# Substitutions in a nanobody against a Deinococcus DinB-like protein

The target was a DinB-like domain-containing protein from Deinococcus.

Target sequence, possibly a single domain: MNSVTRPQSGDYPPFYARYVNLAPEDDVVGAMLAQAPITRAAILSFAERPDFRYAPDKWSVKGVMGHMADTERVFGFRALWFARADPSPLPGFEQDGWMAASDFEAQPLEALLAGFEAARTSNLHLLRQLAPEAWERRGQASGHDFTVRAYAHLLLGHERAHLQILAERYT

Starting nanobody, numbered sequentially like the target: QVQLQESGGGLVQPGGSLRLSCAASGFTFEVVLLRWYRQAPGEEREFVAFIFVGFPWTNYADSVKGRFTISRDNGKNTLYLQMNSLKPEDTAVYFCVAQGPYKSRSWGQGTQVTVSS

This is the structural model for those sequences.
């Protein structure tokens, strides 16, 4: 438990502000718990057309869901790595290449959603057990510095960013 | 099937305000996502705003941020769009959309908003 609750300027590169700003809650773990049923209902509201793309070069609903699950795993791993004070830098990942190598289109949307939910549950268990000082630890991923606190907010913000795209573009 | 009825459109001068309403009636299903879209003559339908039910998460198209506010009345199944500082480019037919899990998407018939000096 800790009383400092939001990432500050310098805790993440400016590009990631777009995600951090979508997770404004002081209690990010509580917010993730509250988000879970909302995300489930939102994703299932697109289940009638799971292969739909709003343009030929855009991901399907399944693609978006699979990417959300992949990113949950990557960001959760980064949070773990930095929380354990490992000094080794972590690589980035190329999301279009990962999409191209994926089998998301062969999976039911509900299975992709369940994969995301499993990863979120694992990440929540990690975050709940961190000592206050672990939240402030820093590490490097994709050549940029982050705190563990930043990644906790990025987990939630990234989830919300994709739900926002679904709500705006997938009609 | 849920029926959606928009109201509150009309003719207004630039700088004016209108409040659109979208009332749900008929057989109800669980609604998760409520949206406003608009369509000007000869143009494609454009996203305006959304609100998720059960979590006060809203967003707006860049062209309307700061001027429009989406809201809902939980007790009456009514969606609102408050439109302030209206401009001629806001002239369009405005549609509400309700979406829930599995096979539950409904569109209203639209209401005309005309902003003219």
């Amino acid at each position: 438990m800790n009383s400092v609750t939001r990432p500050q300027s310098g805790d993440y590169p400016p590009f990631y502000a777009r995600y951090v700003n979508l997770a404004p809650e002081d209690d990010v773990v509580g917010a993730m718990l509250a988000q879970a049923p909302i995300t489930r209902a939102a994703i299932l509201s697109f289940a009638e057309r799971p292969d739909f793309r709003y343009a030929p070069d855009k991901w399907s609903v399944k693609g978006v869901m699979g990417h959300m699950a992949d990113t949950e795993r990557v960001f959760g791993f980064r949070a773990l790595w930095f929380a354990r004070a490992d000094p080794s830098p972590l690589p980035g990942f190329e999301q279009d290449g990962w999409m191209a190598a994926s089998d998301f289109e062969a999976q039911p949307l509900e299975a992709l959603l369940a994969g995301f939910e499993a990863a979120r549950t694992s990440n929540l268990h990690l975050l709940r057990q961190l000592a206050p000082e672990a939240w402030e630890r820093r590490g490097q991923a994709s050549g940029h510095d982050f705190t563990v606190r930043a990644y906790a907010h990025l987990l939630l913000g990234h989830e919300r960013a994709h739900l926002q795209i679904l709500a705006e573009r997938y009609t | 099937q849920v029926q959606l009825q928009e109201s509150g459109g009309g003719l207004v001068q630039p700088g004016g305000s209108l409040r659109l309403s979208c009332a749900a009636s008929g057989f109800t299903f669980e609604v998760v996502l409520l949206r406003w879209y608009r369509q000007a003559p000869g143009e494609e339908r454009e996203f305006v705003a959304f609100i998720f039910v059960g979590f006060p998460w809203t967003n707006y198209a860049d062209s309307v941020k700061g001027r429009f506010t989406i809201s809902r009345d939980n007790g009456k199944n009514t969606l609102y769009l408050q439109m302030n500082s209206l401009k001629p480019e806001d002239t369009a037919v405005y549609f509400c959309v309700a979406q829930g899990p599995y096979k539950s998407r409904s569109w209203g018939q639209g209401t005309q908003v005309t902003v003219s000096s």

Every structure and binding effect described here was computed, and none was measured.

## Step 1: L33A and F55W

The binder's L33, in CDR1, packed against target A167, while F55, in CDR2, lay against target I38 and R160. When L33A and F55W were introduced, the predicted complex was much weaker.

The variant had no reliable pose, so its contacts could not be read. Alanine may have left a gap beside the target helix, or tryptophan may have been too bulky, but the pair could not be separated. The starting design remained the running best.

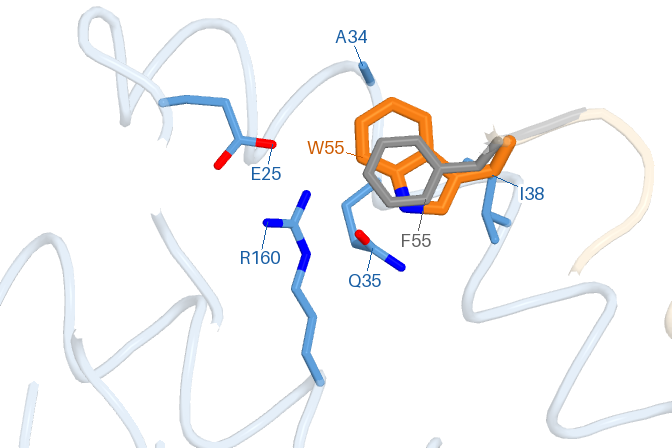
F55W near target I38 and R160, with the variant overlaid on the earlier pose, the old side chain gray, the new one orange and target residues blue. Dashes in these pictures mark polar contacts in a single prediction; the discussion ignores those that don't recur across predictions.

## Step 2: V32I

In CDR1, the binder's V32 rested on A41 and A42 of a target helix. The V32I variant was predicted to be a far worse binder than the running best.

It could not be placed on the target with confidence and was dropped. Isoleucine is just one methylene larger than valine, which suggested that there was little spare room against these alanines.

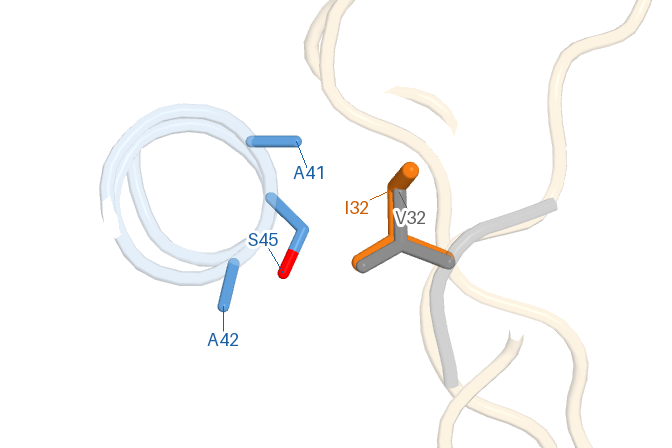
V32I beside target A41, A42 and S45.

## Step 3: L33G and Y102L

The binder's L33 touched target A167, and Y102, in CDR3, leaned on target L44. The likely effect of L33G with Y102L was that binding got much weaker.

No dependable binding geometry emerged. Glycine removes a side chain altogether, and leucine lacks tyrosine's flat ring and hydroxyl. Either loss could have mattered, and neither substitution was kept.

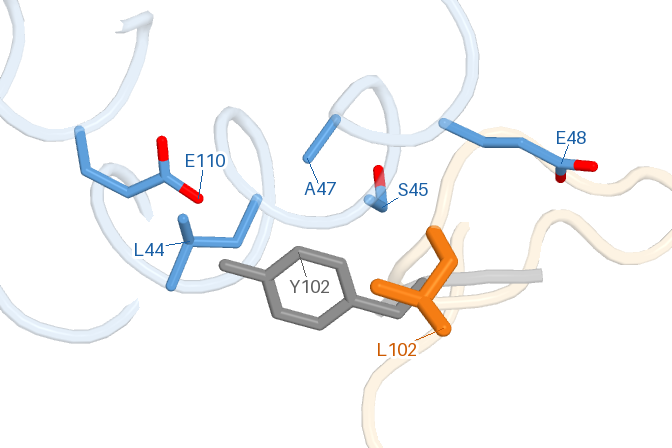
Y102L, with the variant overlaid on the earlier pose, near target L44, A47 and E110.

## Step 4: R105Y

The binder's R105, in CDR3, lay along the target's last residue, T171, and hydrogen-bonded to its backbone. It also sat near the similarly charged target R49. In the R105Y variant, the modelled bond with the target was far weaker than in the running best.

The pose became uncertain, and arginine stayed. Removing a repulsion can look attractive, but arginine's reach and hydrogen bonding at the end of the target chain were probably worth more than any relief.

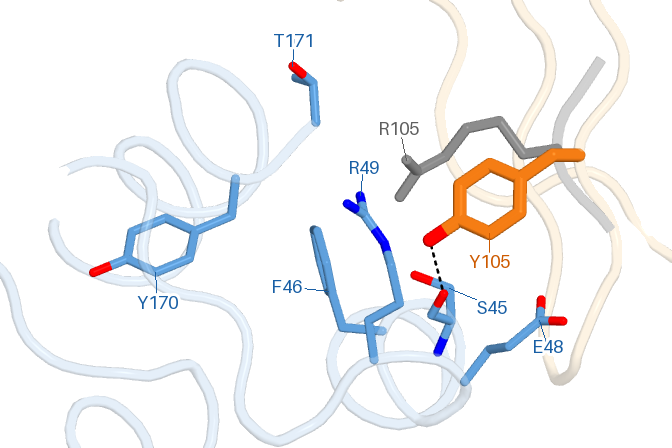
R105Y among target F46, R49, Y170 and T171.

## Step 5: F52Y and N59K

In the binder's CDR2, F52 spanned target A42 and A167. N59 touched target Q164 and hydrogen-bonded to it and to E168. Introduced into this binder, F52Y with N59K was a predicted setback for binding.

The pair gave no trustworthy pose and was discarded. A hydroxyl may have been hard to bury between alanines. Lysine could in principle pair with a glutamate, but it cannot copy a short amide that both donates and accepts hydrogen bonds.

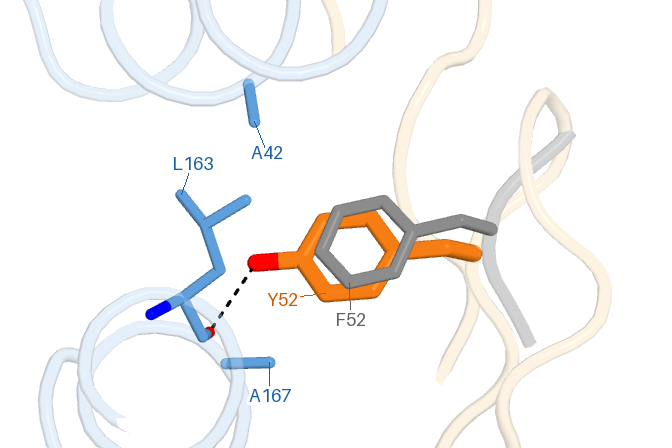
F52Y near target A42, L163 and A167.

## Step 6: V32I and F55Y

The binder's V32 sat on target A41 and A42, and F55 on target I38 and R160. As for V32I with F55Y, the binder was expected to end up binding much worse.

Its placement was again unresolved, and the running best stood. Since V32I had done similar damage alone, this step showed only that F55Y did not rescue it.

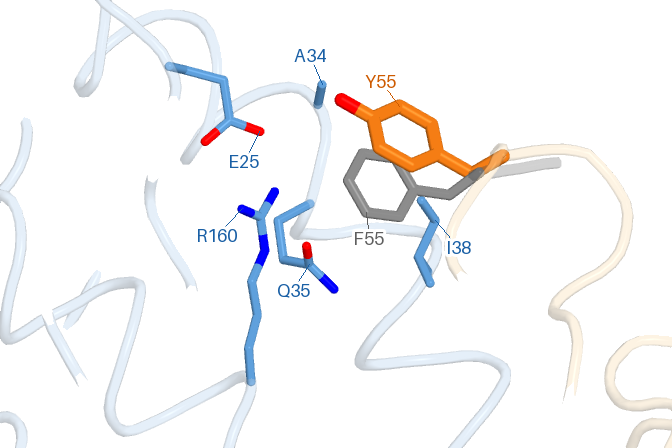
F55Y near target Q35, I38 and R160.

## Step 7: R35V

From CDR1, the binder's R35 hydrogen-bonded to the backbone of target A167. When R35V was introduced, the computed complex was far weaker.

There was no convincing pose to inspect, and R35 was retained. Backbone carbonyls near the end of a helix often lack partners, and arginine can reach in to supply one. Valine is short and its side chain cannot donate a hydrogen bond, which plausibly explained the loss.

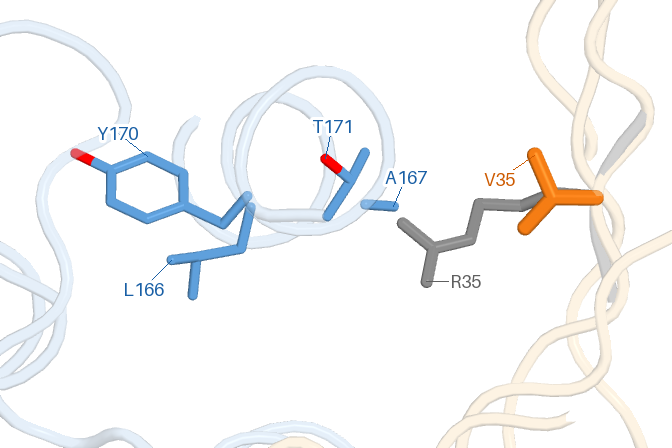
R35V, with the variant overlaid on the earlier pose, near target A167, Y170 and T171.

## Step 8: G54E and Y102A

The binder's G54, in CDR2, only grazed target I38, while Y102 packed against target L44. The variant carrying G54E and Y102A was a worse predicted binder than the running best.

Its orientation was unclear, and it was set aside. Alanine probably gave up the packing on L44, though glutamate could also have strained the loop or brought a charge too near the nonpolar I38.

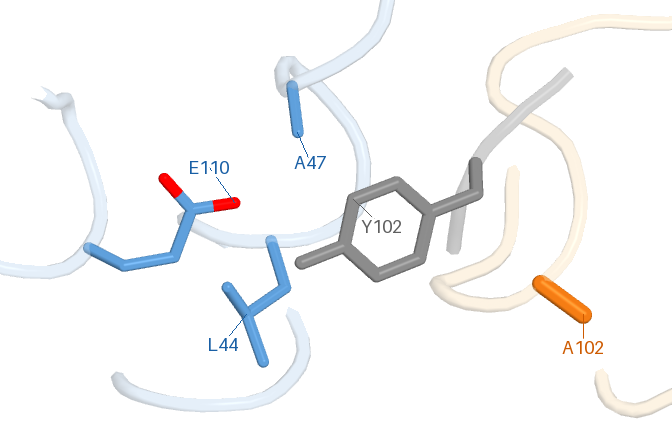
Y102A near target L44, A47 and E110.

## Step 9: V32K, F50L and N59L

The binder's V32 contacted target A41 and A42. F50, in CDR2, covered target Q164, A167 and E168, and N59 hydrogen-bonded to Q164 and E168. The expected effect of V32K, F50L and N59L together was that binding got much weaker.

No credible pose resulted, and all three were dropped. Lysine put a long, charged side chain where even isoleucine had fared poorly, and the leucines removed a broad ring and a polar amide. Any of these could have contributed.

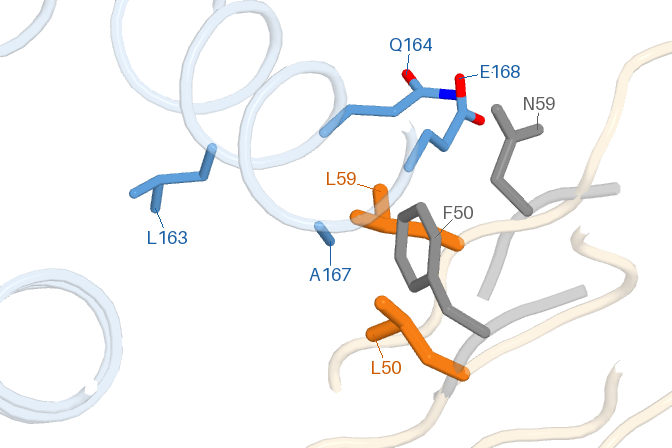
N59L and F50L facing target Q164, A167 and E168.

## Step 10: P101Y

The binder's P101, in CDR3, made only glancing contact with target L44 and S45. In the P101Y variant, the predicted bond with the target was about as strong as in the running best.

Tyrosine packed against target A41 and L44, and binder V32 gained contact with target S45. The position evidently had room for a ring, but the added packing may have been offset by losing proline's rigidity. The substitution was not carried forward.

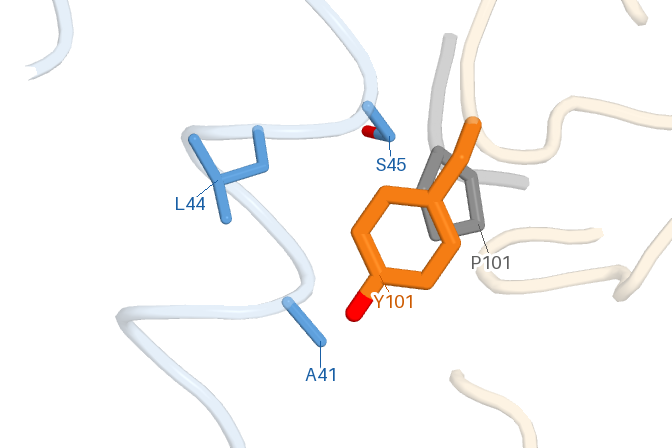
P101Y beside target A41, L44 and S45.

## Step 11: Q99N, G100A and S104R

In the binder's CDR3, Q99 lay against target S45 and hydrogen-bonded to its side chain and backbone. G100 brushed S45, and S104 brushed target E48. Introduced into this binder, Q99N, G100A and S104R were a large predicted improvement for binding, and the variant became the running best.

R104 packed against target E48 and formed a salt bridge with it. N99 kept the packing and backbone hydrogen bond at S45, though not the side-chain bond, and A100 lightly touched L44 and S45. Elsewhere, binder Y102 made a backbone-to-backbone hydrogen bond with target L44. Binder L33 now reached target F46 and binder R35 packed on target A167, while binder V32 lost target A42.

The charge pair was an appealing explanation, but a shorter amide and a stiffer backbone may also have seated CDR3 more closely. The credit belonged to the group.

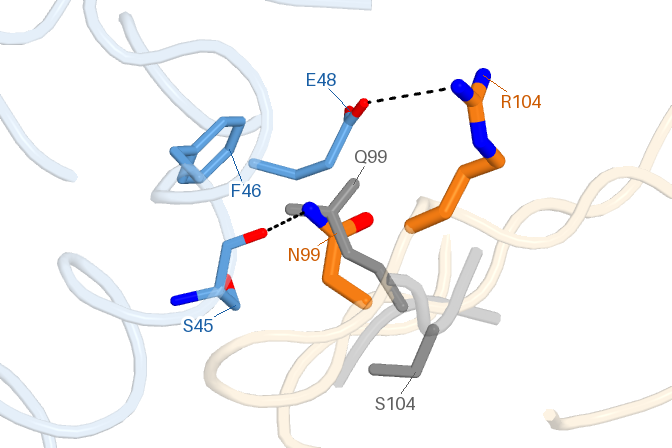
Q99N and S104R near target S45, F46 and E48.

## Step 12: L33Y, N99Y and K103Y

The binder's L33 now packed against target F46 and A167, and N99 held the backbone of target S45. K103, in CDR3, skimmed S45 and E48. As for L33Y, N99Y and K103Y together, the binder was predicted to end up binding far worse.

The variant found no well-defined position and was discarded. Large rings at 33 and 99 could have crowded an already close fit, although K103Y could not be cleared either.

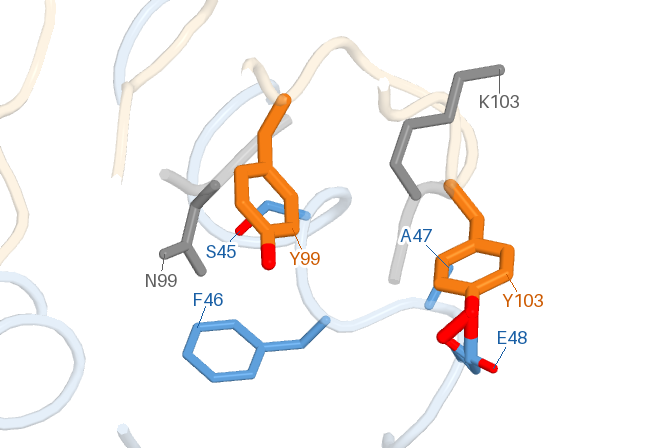
K103Y and N99Y near target S45, F46, A47 and E48.

## Step 13: F29S

The binder's F29, in CDR1, had no persistent contact with the target. When F29S was introduced, the modelled complex was tighter, and this became the running best.

Serine made no lasting contact either, but binder Y102 gained a hydrogen bond to target E110. The effect was presumably indirect, perhaps through a shift in the loops. The contacts did not reveal how it arose.

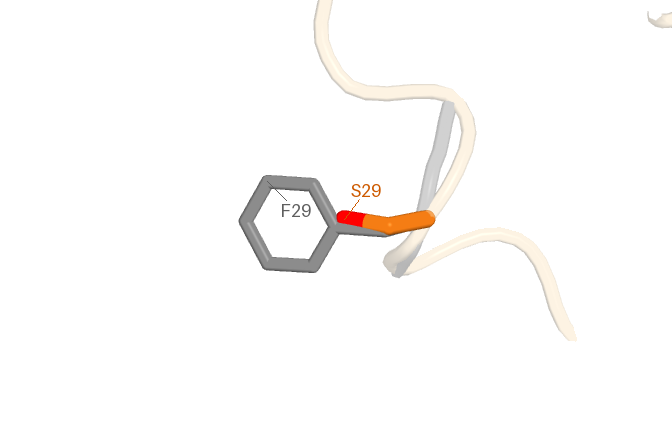
F29S, with no target residue close enough to be drawn.

## Step 14: F55S and P56G

In the running best, the binder's F55 packed against target I38, and its CDR2 neighbor P56 had no steady target contact. The variant with F55S and P56G was a better predicted binder than the running best and replaced it.

S55 only grazed I38, and G56 stayed clear of the target. Binder W57 lost its packing on target L163, and binder N59 lost its hydrogen bond to target Q164. These losses did not explain the gain. A smaller, more flexible turn may have relieved strain, but neither substitution was tried alone.

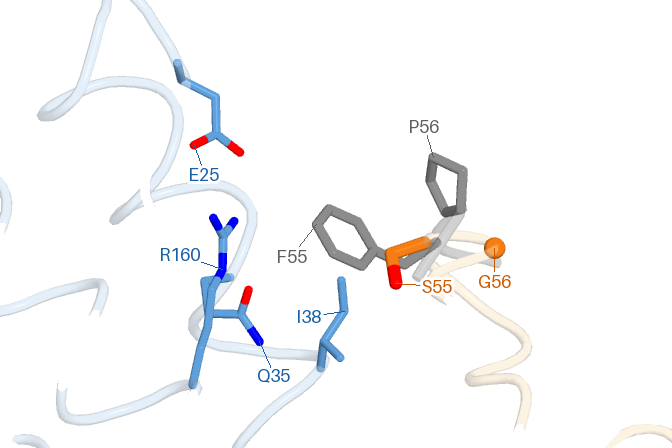
F55S and P56G near target Q35, I38 and R160.

## Step 15: F50L and R105L

The binder's F50 covered target Q164, A167 and E168. R105 packed against target F46 and T171 and hydrogen-bonded to the T171 backbone, still near target R49. The likely effect of F50L with R105L was that binding got weaker, so neither was kept.

L50 retained A167 and E168 but no longer reached Q164. L105 kept only the packing on T171, and binder R35 lost its packing on target A167. As with R105Y, removing the like charge seemed not to repay the lost interactions, although F50L may have shared the cost.

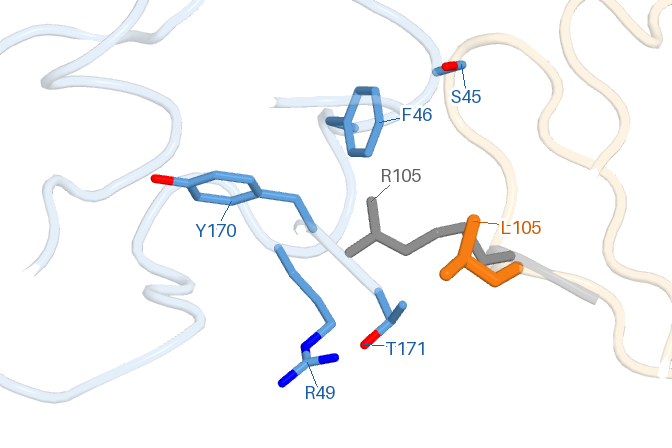
R105L near target F46, R49 and T171.

## The best design and what this target wants

The best design came from step 14 and carried F29S, F55S, P56G, Q99N, G100A and S104R. It had a confidently modelled interface and was predicted to bind far better than the starting nanobody.

Final sequence: QVQLQESGGGLVQPGGSLRLSCAASGFTSEVVLLRWYRQAPGEEREFVAFIFVGSGWTNYADSVKGRFTISRDNGKNTLYLQMNSLKPEDTAVYFCVANAPYKRRSWGQGTQVTVSS

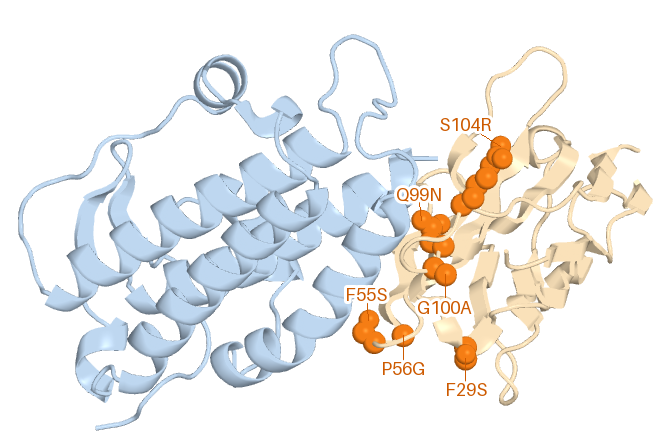
The final complex, with the target pale blue, the binder pale orange and side chains that differ from the start as orange spheres.

On the target's last helix and chain end, the predictions favored broad nonpolar side chains alongside hydrogen-bond donors. Binder F47, F50, F52 and W57 together covered target R160, Q164, A167 and E168, while binder L33 bridged target F46 and A167. Binder R35, Y37 and R105 hydrogen-bonded to the target backbone between A167 and T171, binder N59 bonded to target E168, and binder W107 packed on target T171.

Along target A41 to E48, the predictions favored a close fit, with a compact valine at binder position 32 and a short amide at 99, followed by alanine. Binder Y102 suited target L44, A47 and E110. Arginine at binder 104 complemented target E48, although the final model showed packing there without the earlier salt bridge.

The clearest things to avoid, each predicted to be costly on its own, were V32I, R35V and R105Y. Replacing binder L33, F50, F52, N59 or Y102 also went with weaker predicted binding, but only ever in combination. More contact was not automatically favored: a ring at 101 made little difference, while the computed gains at 29 and at 55 with 56 came with smaller side chains.